# An antibody Fv at the surface of a bacterial glutaredoxin family protein

The starting design is an antibody Fv that has no reliably predicted position on its target, a bacterial glutaredoxin family protein. Every structure and every effect on binding described here comes from computation rather than experiment.

Target: MPEVTVYTTSTCPWCSKLKSFLKEEGISFTEVNVGEDPEAARRMVKLTGQRSVPVTTIDEQIIIGYDPDGIRAALADVEAGES

Starting design: VH: QVQLPESGPRLVKPSETLSLTCSVSGESISGNILYWTWIRQHPGKGLEWIGNIENFGGTEYSPSLKTRLTISIDTSKNQFYLRLNSATAADTAVYYCARYYLLRISKYHSHLALEVWGQGTTVTVSS VL: DIVMTQSPLSLPVTPGEPASISCRSSQSLVFLRRRNLLDWYLQKPGQSPQLLIYLASKRLSGVPDRFSGSGSGTYFTLKISRVEAEDVGVYYCMQGLGPPYTFGQGTKVEIK

Co-folded model of the target and the binder:
């Protein structure tokens, strides 16, 4: 089962679009608000090389920005790798 | 090609401030990338991370140095700086500046690593 | 602080023979389930450190395939399948999980 995390801020319109996409697709996720969690913000920058949200992680894969096709591809890849 | 020459005084007296400059060439320090880093190498003790600065001013400092340490950036000069107050003999080292670079493994896998290093400059703290 | 311990600290090798360096961390370096935030550097004589391996096992572009990294969690290994003269220098592992970002003590590889 993939572990999906979405890094967001409270005032991010693209984050709202991304969360709506994930809910419509039936994808469970944990939300991390980097505006409220400085350690999470630093980790996100270390993962992505940039400060912008949203960022979605699916296990070890990192999808920057609003990228529904990237998220679908990453989920398919994780499912192919599971036994 | 990115280059990161370090500069500053080679001899610092105890209790004085150690100040170094990293001059970035071959790319803009104000780009979307990333952390700019100071690392030092003590004789016989190996490498020690000192701290990072983001190009928009956020910093991470080594806890053991934090009370004496300031790292700053001047995007108009394409430089970043190390300032270590109250120098002691334990601060004698070769000082490197370095850049974290985003290494792409695949479209959705990446990692920041210290890919570009300066040539190093030796600083001796001695009376 | 996460302590990084390398073994051996000195490694004399015969050219053409394999070499193996271990790195142990005082805490697991795993982030996002399977990412091991462990990088390997080589400092050749008179030079600055250079990145060889990242995420425990990924070779930087241009690094010869005789270098391989492996390991997970708290124990990591760098192997050189056939040591060449240009491989001499000091090898460092570094953890990237959290500040202070720490290095191992270094392993000096030299031709005997």
């Amino acid at each position: 089962m993939p572990e999906v995390t979405v890094y967001t801020t409270s005032t991010c319109p693209w984050c709202s679009k991304l969360k709506s996409f994930l809910k419509e697709e039936g994808i469970s996720f944990t939300e991390v608000n980097v505006g409220e969690d400085p350690e999470a913000a630093r980790r996100m920058v270390k993962l992505t090389g940039q400060r912008s949200v949203p960022v979605t992680t699916i296990d070890e894969q990192i999808i920057i920005g609003y990228d529904p096709d990237g998220i679908r591809a990453a989920l398919a890849d994780v499912e192919a790798g599971e036994s | 090609q990115v280059q990161l020459p370090e500069s500053g005084p080679r001899l610092v007296k105890p209790s004085e401030t150690l100040s170094l400059t990293c001059s970035v060439s071959g790319e803009s320090i104000s780009g979307n990338i990333l952390y700019w880093t100071w690392i030092r190498q003590h004789p016989g003790k190996g490498l020690e991370w000192i701290g990072n600065i983001e190009n928009f001013g956020g910093t991470e400092y080594s806890p053991s140095l934090k009370t004496r340490l300031t790292i700053s950036i001047d995007t108009s000069k394409n430089q970043f700086y190390l300032r270590l107050n109250s120098a002691t003999a334990a601060d004698t080292a070769v000082y490197y500046c370095a850049r974290y670079y985003l290494l792409r493994i695949s479209k959705y896998h990446s990692h920041l690593a210290l890919e570009v290093w300066g040539q190093g400059t030796t600083v001796t703290v001695s009376s | 602080d996460i302590v990084m311990t390398q073994s051996p600290l000195s490694l004399p090798v015969t050219p053409g023979e394999p070499a193996s360096i271990s790195c142990r961390s005082s805490q697991s370096l795993v982030f996002l389930r399977r990412r091991n935030l462990l990088d390997w550097y080589l400092q050749k004589p008179g030079q600055s450190p250079q990145l060889l391996i990242y995420l425990a096992s990924k070779r930087l572009s241009g690094v010869p395939d005789r270098f391989s990294g492996s390991g997970s969690g708290t124990y990591f290994t760098l192997k050189i399948s056939r040591v060449e003269a240009e491989d001499v220098g000091v090898y460092y592992c570094m953890q990237g999980l959290g500040p202070p970002y720490t290095f191992g003590q270094g392993t000096k590889v030299e031709i005997k």

Binder residues carry the prefix H: (heavy chain) or L: (light chain) and are numbered sequentially along each chain; target residues have no prefix. Each design is made from, and compared with, the best so far, called the template.

## The complementarity-determining loops

The first design has glutamine in place of H:Glu60 and serine in place of H:Tyr108. With the template's position uncertain, neither old residue has known partners. Predicted binding gets worse. The Fv remains unplaced, so contacts offer no explanation.

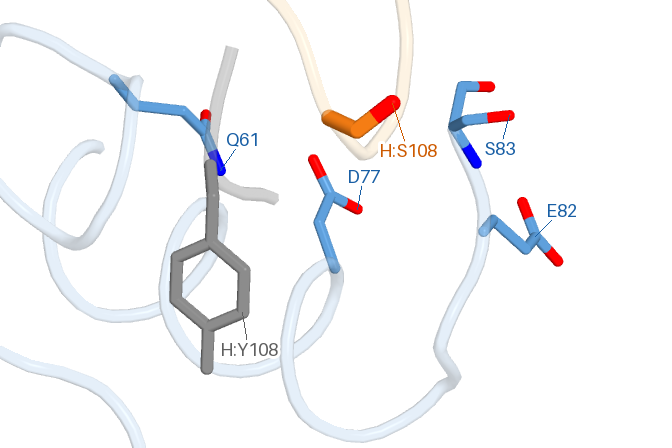
Serine in place of H:Tyr108 near Gln61 and Asp77, with the old binder laid onto the new pose (old side chain gray, new orange, target residues blue). Only one of the repeated predictions is pictured each time, with dashes for its possible hydrogen bonds; the description keeps to bonds found in a majority of the models.

Asparagine in place of H:Ile33 comes with phenylalanine in place of L:Leu97, again at positions without assignable contacts. In the model, the pair appears to compromise binding. No dependable orientation emerges to suggest why.

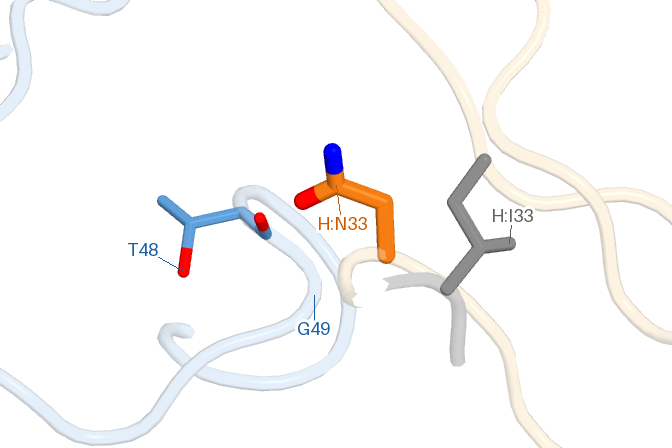
Asparagine in place of H:Ile33 near Thr48 and Gly49, with the old binder laid onto the new pose.

The next design puts phenylalanine in place of H:Glu54 and leucine in place of L:Pro99, whose partners are likewise unknown. In terms of predicted binding, it is neither a gain nor a loss. The Fv is still unsettled, and the template stays.

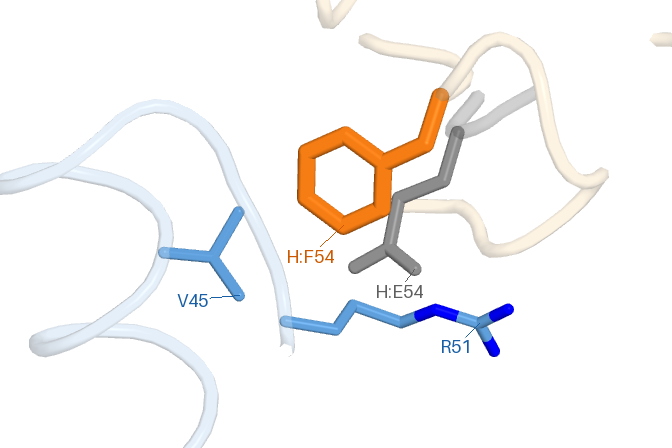
Phenylalanine in place of H:Glu54, with Val45 and Arg51.

Threonine in place of H:Tyr101 accompanies lysine in place of L:Arg33, both in loops so far unplaced on the target. The computed effect is favorable, and this design becomes the template. The Fv now has a defined position, with L:Lys33 forming a salt bridge to Asp59 and a hydrogen bond to the Met1 backbone. H:Thr101 makes no steady contact. The lysine may anchor CDR-L1, or the smaller threonine may let CDR-H3 settle.

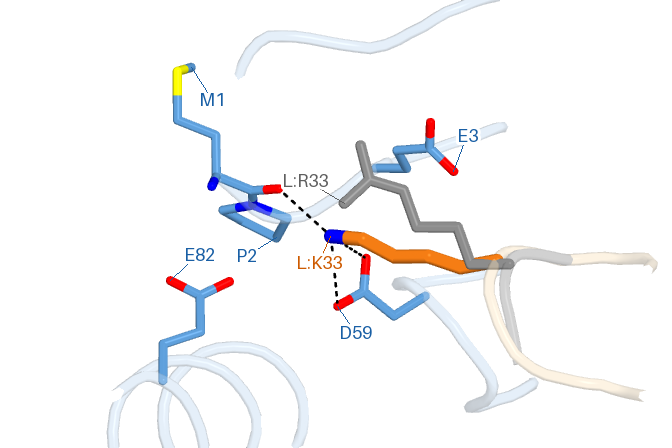
Lysine in place of L:Arg33, with Met1, Glu3 and Asp59.

## The surface around Leu47 and Thr48

Isoleucine in place of H:Leu102, which rests against Thr48, is paired with valine in place of L:Pro99, which has no lasting contact. The modelled hold on the target is looser. The Fv loses its defined position, perhaps because a side chain branched close to the backbone fits one of these loops poorly.

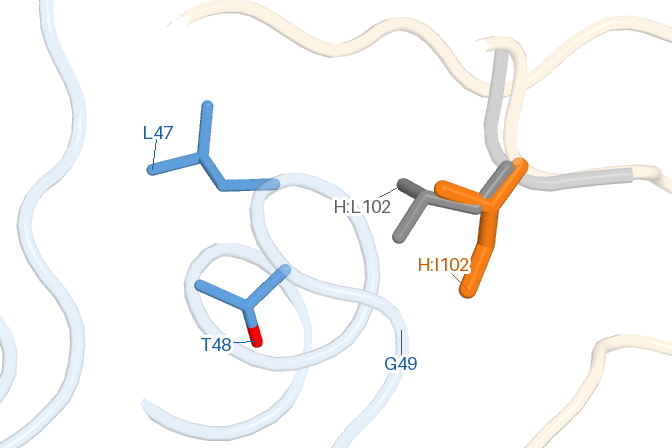
Isoleucine in place of H:Leu102, with Leu47, Thr48 and Gly49.

Another design has serine in place of H:Ile33, which lies along Gly49, Gln50 and Arg51, and isoleucine in place of L:Leu32, which touches Leu47 and Thr57. Here predicted binding gets worse. The orientation again becomes uncertain, plausibly because one packing side chain shrinks while another changes shape.

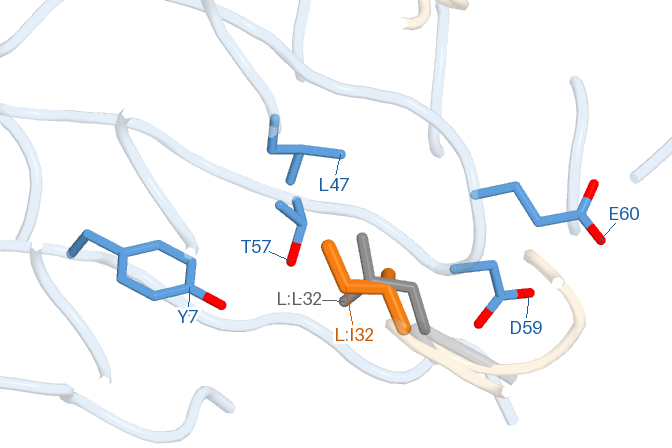
Isoleucine in place of L:Leu32, with Leu47 and Thr57.

## The Gln61 strand and the Arg42 helix

Arginine in place of H:Tyr108 is combined with leucine in place of the noncontacting L:Pro99. The tyrosine covers Gln61, Ile62, Ile63 and Gly70, and hydrogen-bonds to Asp67 and, backbone to backbone, to Ile62. The pair appears to boost computed binding greatly, and both replacements enter the template.

H:Arg108 keeps the backbone bond, hydrogen-bonds to Gln61 and reaches across Ala73 and Ala74 to a salt bridge with Asp77. L:Leu99 packs against Arg42. Elsewhere, H:Leu112 gains a backbone bond to Lys46, and L:Leu97 meets Arg43. Arginine's long stem and charged tip seem suited to a nonpolar surface ending in an acid, though the leucine may share the credit.

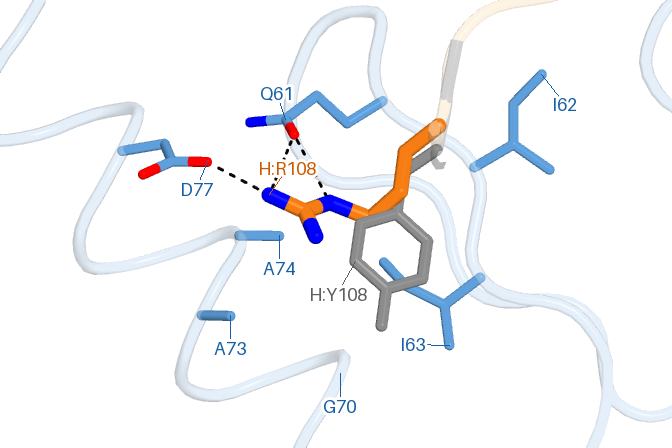
Arginine in place of H:Tyr108, with Gln61, Ile62, Ala73, Ala74 and Asp77.

Phenylalanine is next tried in place of both H:Glu54, which forms a salt bridge with Arg51, and L:Leu97, which leans on Arg43 and hydrogen-bonds to it through the backbone. For predicted binding, this is a large step backward. L:Phe97 retains its contacts, but H:Phe54 only grazes Val45 and Arg51, and H:Leu102 leaves Thr48. The lost bridge may contribute, although the contacts cannot apportion the cost.

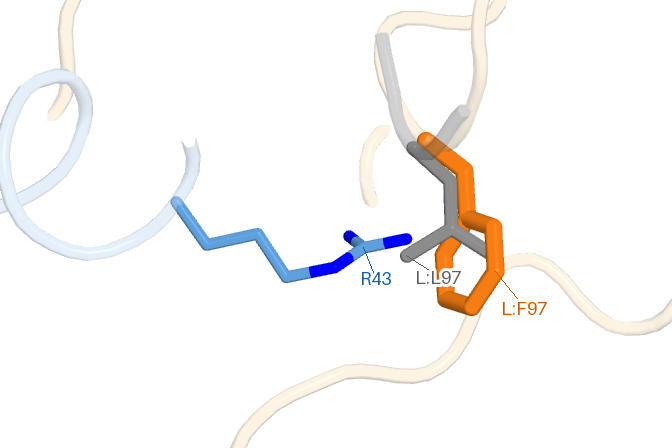
Phenylalanine in place of L:Leu97, with Arg43.

Lysine in place of H:Ser110, which hydrogen-bonds to the Leu47 backbone, comes with tyrosine in place of L:Phe31, which lies against Arg43 and Leu47. The computed effect is unfavorable. The tyrosine keeps that packing and adds a hydrogen bond to Tyr7, whereas the lysine loses the serine's bond and merely brushes Leu47, Ile62 and Ile64. A long, charged side chain probably suits these nonpolar surroundings poorly.

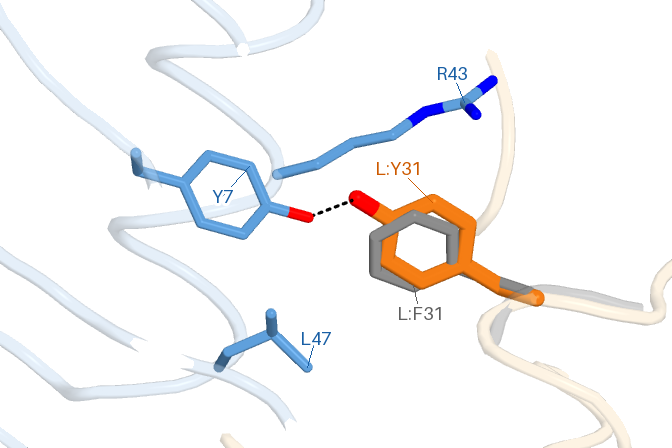
Tyrosine in place of L:Phe31, with Tyr7, Arg43 and Leu47.

Two acids follow: aspartate in place of H:Arg108, the partner of Gln61 and Asp77, and glutamate in place of L:Leu97, beside Arg43. The modelled hold is much looser. L:Glu97 gains a salt bridge with Arg43, but H:Asp108 keeps only the backbone bond to Ile62. Aspartate is probably too short to cover this patch, and its charge would repel Asp77.

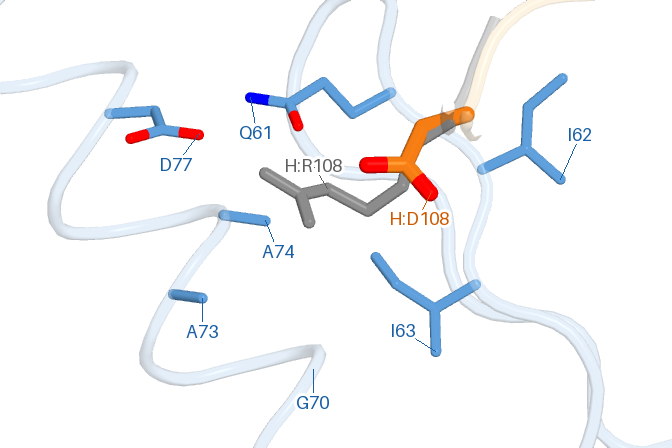
Aspartate in place of H:Arg108, with Gln61, Ile62 and Asp77.

Within CDR-L3, tryptophan in place of L:Leu97 joins valine in place of L:Leu99, whose leucines contact Arg43 and Arg42 respectively. With these replacements, predicted binding gets worse. The tryptophan still touches Arg43 but loses the backbone bond, and the valine, presumably too short, makes no steady contact.

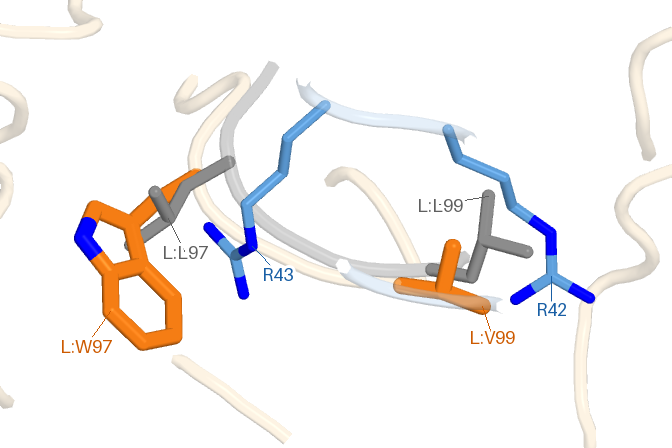
Tryptophan in place of L:Leu97 and valine in place of L:Leu99, with Arg42 and Arg43.

## Arg51, Lys46 and the Glu60 loop

Tyrosine in place of H:Glu54, the salt-bridge partner of Arg51, is paired with threonine in place of H:His111, which only skims Lys46 and Leu47. The pair appears to boost modelled binding and is carried forward.

Neither new side chain makes much contact. H:Phe56 now packs against Arg51 and L:Leu37 against Lys46, while H:Ile33 leaves Gln50 and H:Glu60 loses a salt bridge to Arg42. The gain may therefore be indirect. The bridge to Arg51 is evidently dispensable here, so its loss alone is unlikely to explain the earlier result with H:Phe54.

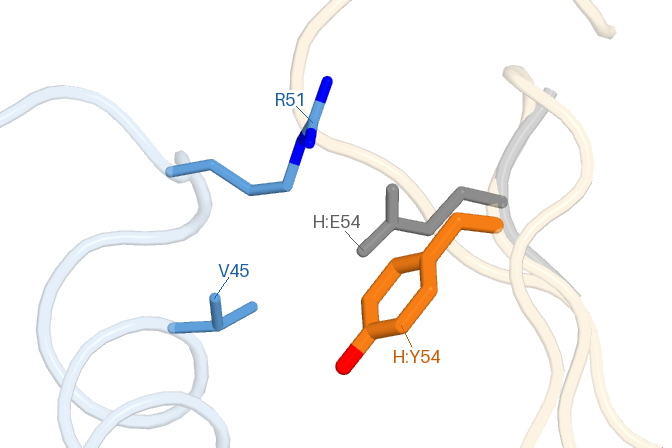
Tyrosine in place of H:Glu54, with Val45 and Arg51.

Asparagine in place of H:Ser110 accompanies lysine in place of L:Arg34. The serine bonds to the Leu47 backbone; the arginine holds Glu60 by a salt bridge and a backbone hydrogen bond, and also bonds to Ser83. The design is a large step backward in predicted binding. All these polar links disappear, as does some packing on Glu3, Val45 and Thr48. Lysine preserves the charge but apparently not arginine's bonding geometry, and asparagine, like lysine earlier, fails to reproduce the serine's bond.

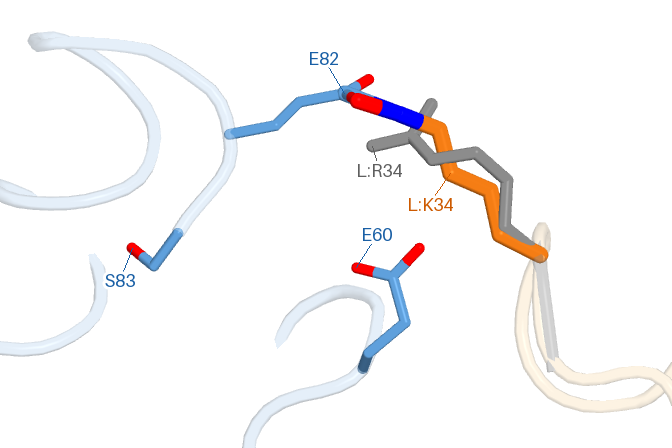
Lysine in place of L:Arg34, with Glu60 and Ser83.

Alanine in place of L:Leu37, which touches Lys46, comes with methionine in place of L:Leu97, which now packs against Arg43 and makes backbone bonds to Arg42 and Arg43. The computed effect is unfavorable. Neither new residue keeps a steady contact. Although L:Leu32 gains Glu60, L:Phe31 leaves Arg43, L:Arg35 leaves Leu47 and L:Tyr101 loses Arg42, suggesting that the light chain slips along the helix.

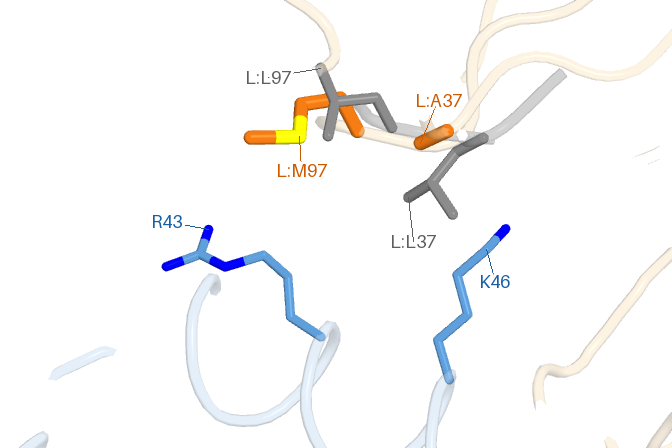
Methionine in place of L:Leu97 and alanine in place of L:Leu37, with Arg43 and Lys46.

## The helical faces and the adjoining strands

Tyrosine in place of L:Leu32, which sits against Leu47 and Thr57, is combined with proline in place of L:Tyr101, which hydrogen-bonds to Arg42. The modelled hold is much looser. No reliable orientation survives; the ring may crowd the leucine's site, or proline may distort CDR-L3.

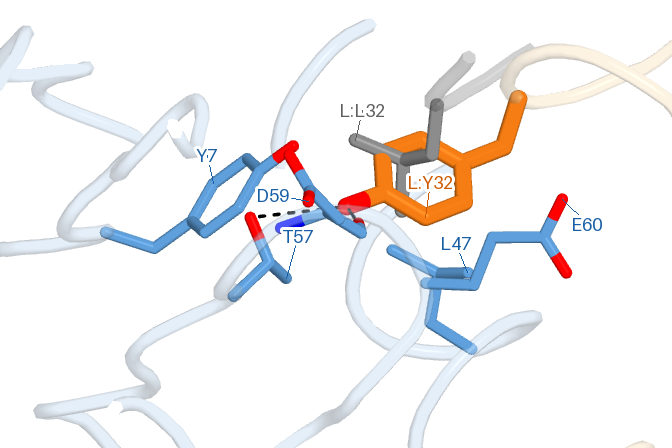
Tyrosine in place of L:Leu32, with Tyr7, Leu47 and Thr57.

Tyrosine in place of H:Arg108, which spans Gln61 to Asp77, restores the starting residue, alongside phenylalanine in place of L:Leu97 at Arg42 and Arg43. Predicted binding gets worse. The tyrosine packs along Gln61, Ile62 and Ile63 but loses the Gln61 hydrogen bond and the Asp77 bridge, while the phenylalanine loses the bond to Arg42. This fits a preference for arginine, though L:Phe97 also occurs only in designs that fare worse.

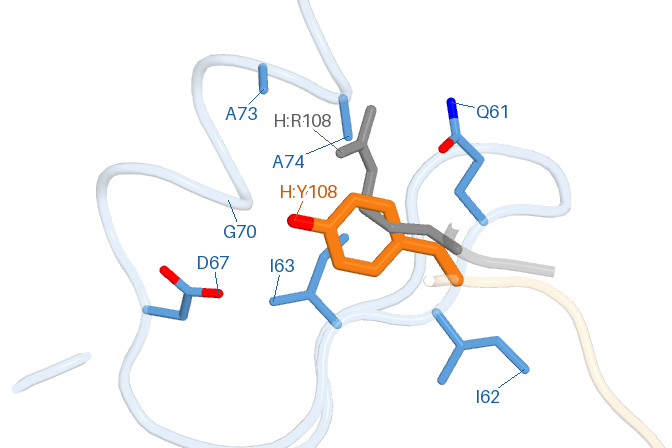
Tyrosine in place of H:Arg108, with Gln61, Ile62 and Ile63.

Aspartate in place of H:Glu60, which rests against Arg42, is paired with lysine in place of H:Ser106, which has no stable partner. In the model, the pair appears to boost binding, and it becomes the template. H:Asp60 forms a salt bridge with Arg42, which gives up its hydrogen bonds to L:Leu97 and L:Tyr101. The shorter acid may position its charge better, although an indirect effect of the noncontacting H:Lys106 remains possible.

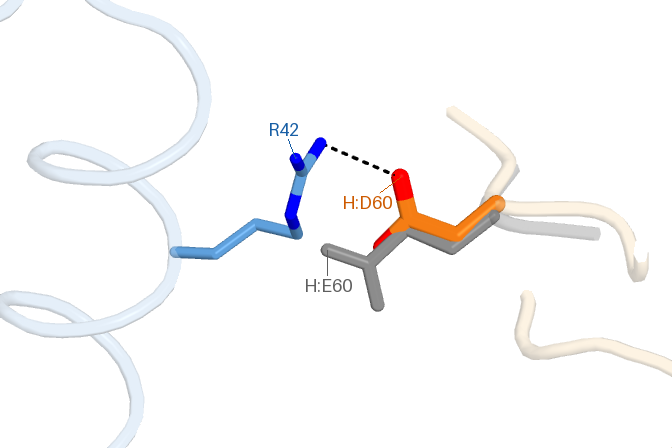
Aspartate in place of H:Glu60, with Arg42.

## The resulting interface

This last template is the best design overall, with a confidently modelled interface and far better predicted binding than the start. It carries H:Tyr54, H:Asp60, H:Thr101, H:Lys106, H:Arg108, H:Thr111, L:Lys33 and L:Leu99.

Final design: VH: QVQLPESGPRLVKPSETLSLTCSVSGESISGNILYWTWIRQHPGKGLEWIGNIYNFGGTDYSPSLKTRLTISIDTSKNQFYLRLNSATAADTAVYYCARYTLLRIKKRHSTLALEVWGQGTTVTVSS VL: DIVMTQSPLSLPVTPGEPASISCRSSQSLVFLKRRNLLDWYLQKPGQSPQLLIYLASKRLSGVPDRFSGSGSGTYFTLKISRVEAEDVGVYYCMQGLGLPYTFGQGTKVEIK

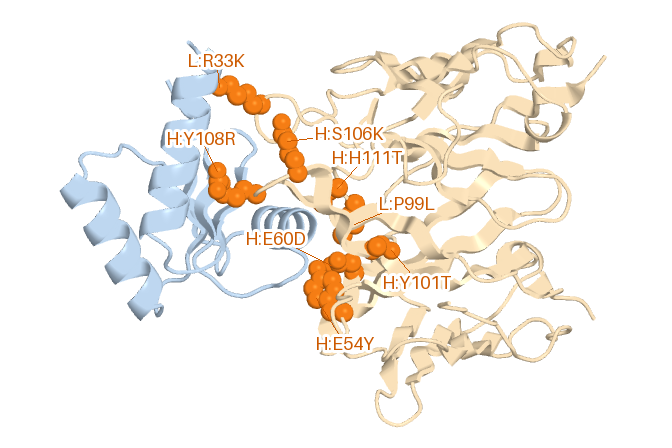
The final complex, with the target pale blue, the binder pale orange and side chains that differ from the start as orange spheres.

Because the replacements come in pairs, preferences at single positions remain inferences. The predictions favor complementary charges around the site: arginine at H:108 for Asp77, lysine at L:33 for Asp59, arginine at L:34 for Glu60 and aspartate at H:60 for Arg42. Between these they favor nonpolar packing, with L:Phe31 and L:Leu32 on Leu47, H:Leu102 on Thr48, and leucines at L:37, L:97 and L:99 against Lys46, Arg43 and Arg42. A small serine at H:110 bonds to the Leu47 backbone, while the backbones of H:108 and H:112 pair with Ile62 and Lys46.

The predictions argue against an acid or a short side chain at H:108, larger residues at H:110, and aromatic or other substitutes for leucine at L:32 and L:97. Even conservative exchanges, such as isoleucine for a contacting leucine or lysine for L:Arg34, call for caution, since the modelled interface appears to depend on side-chain shape as well as charge.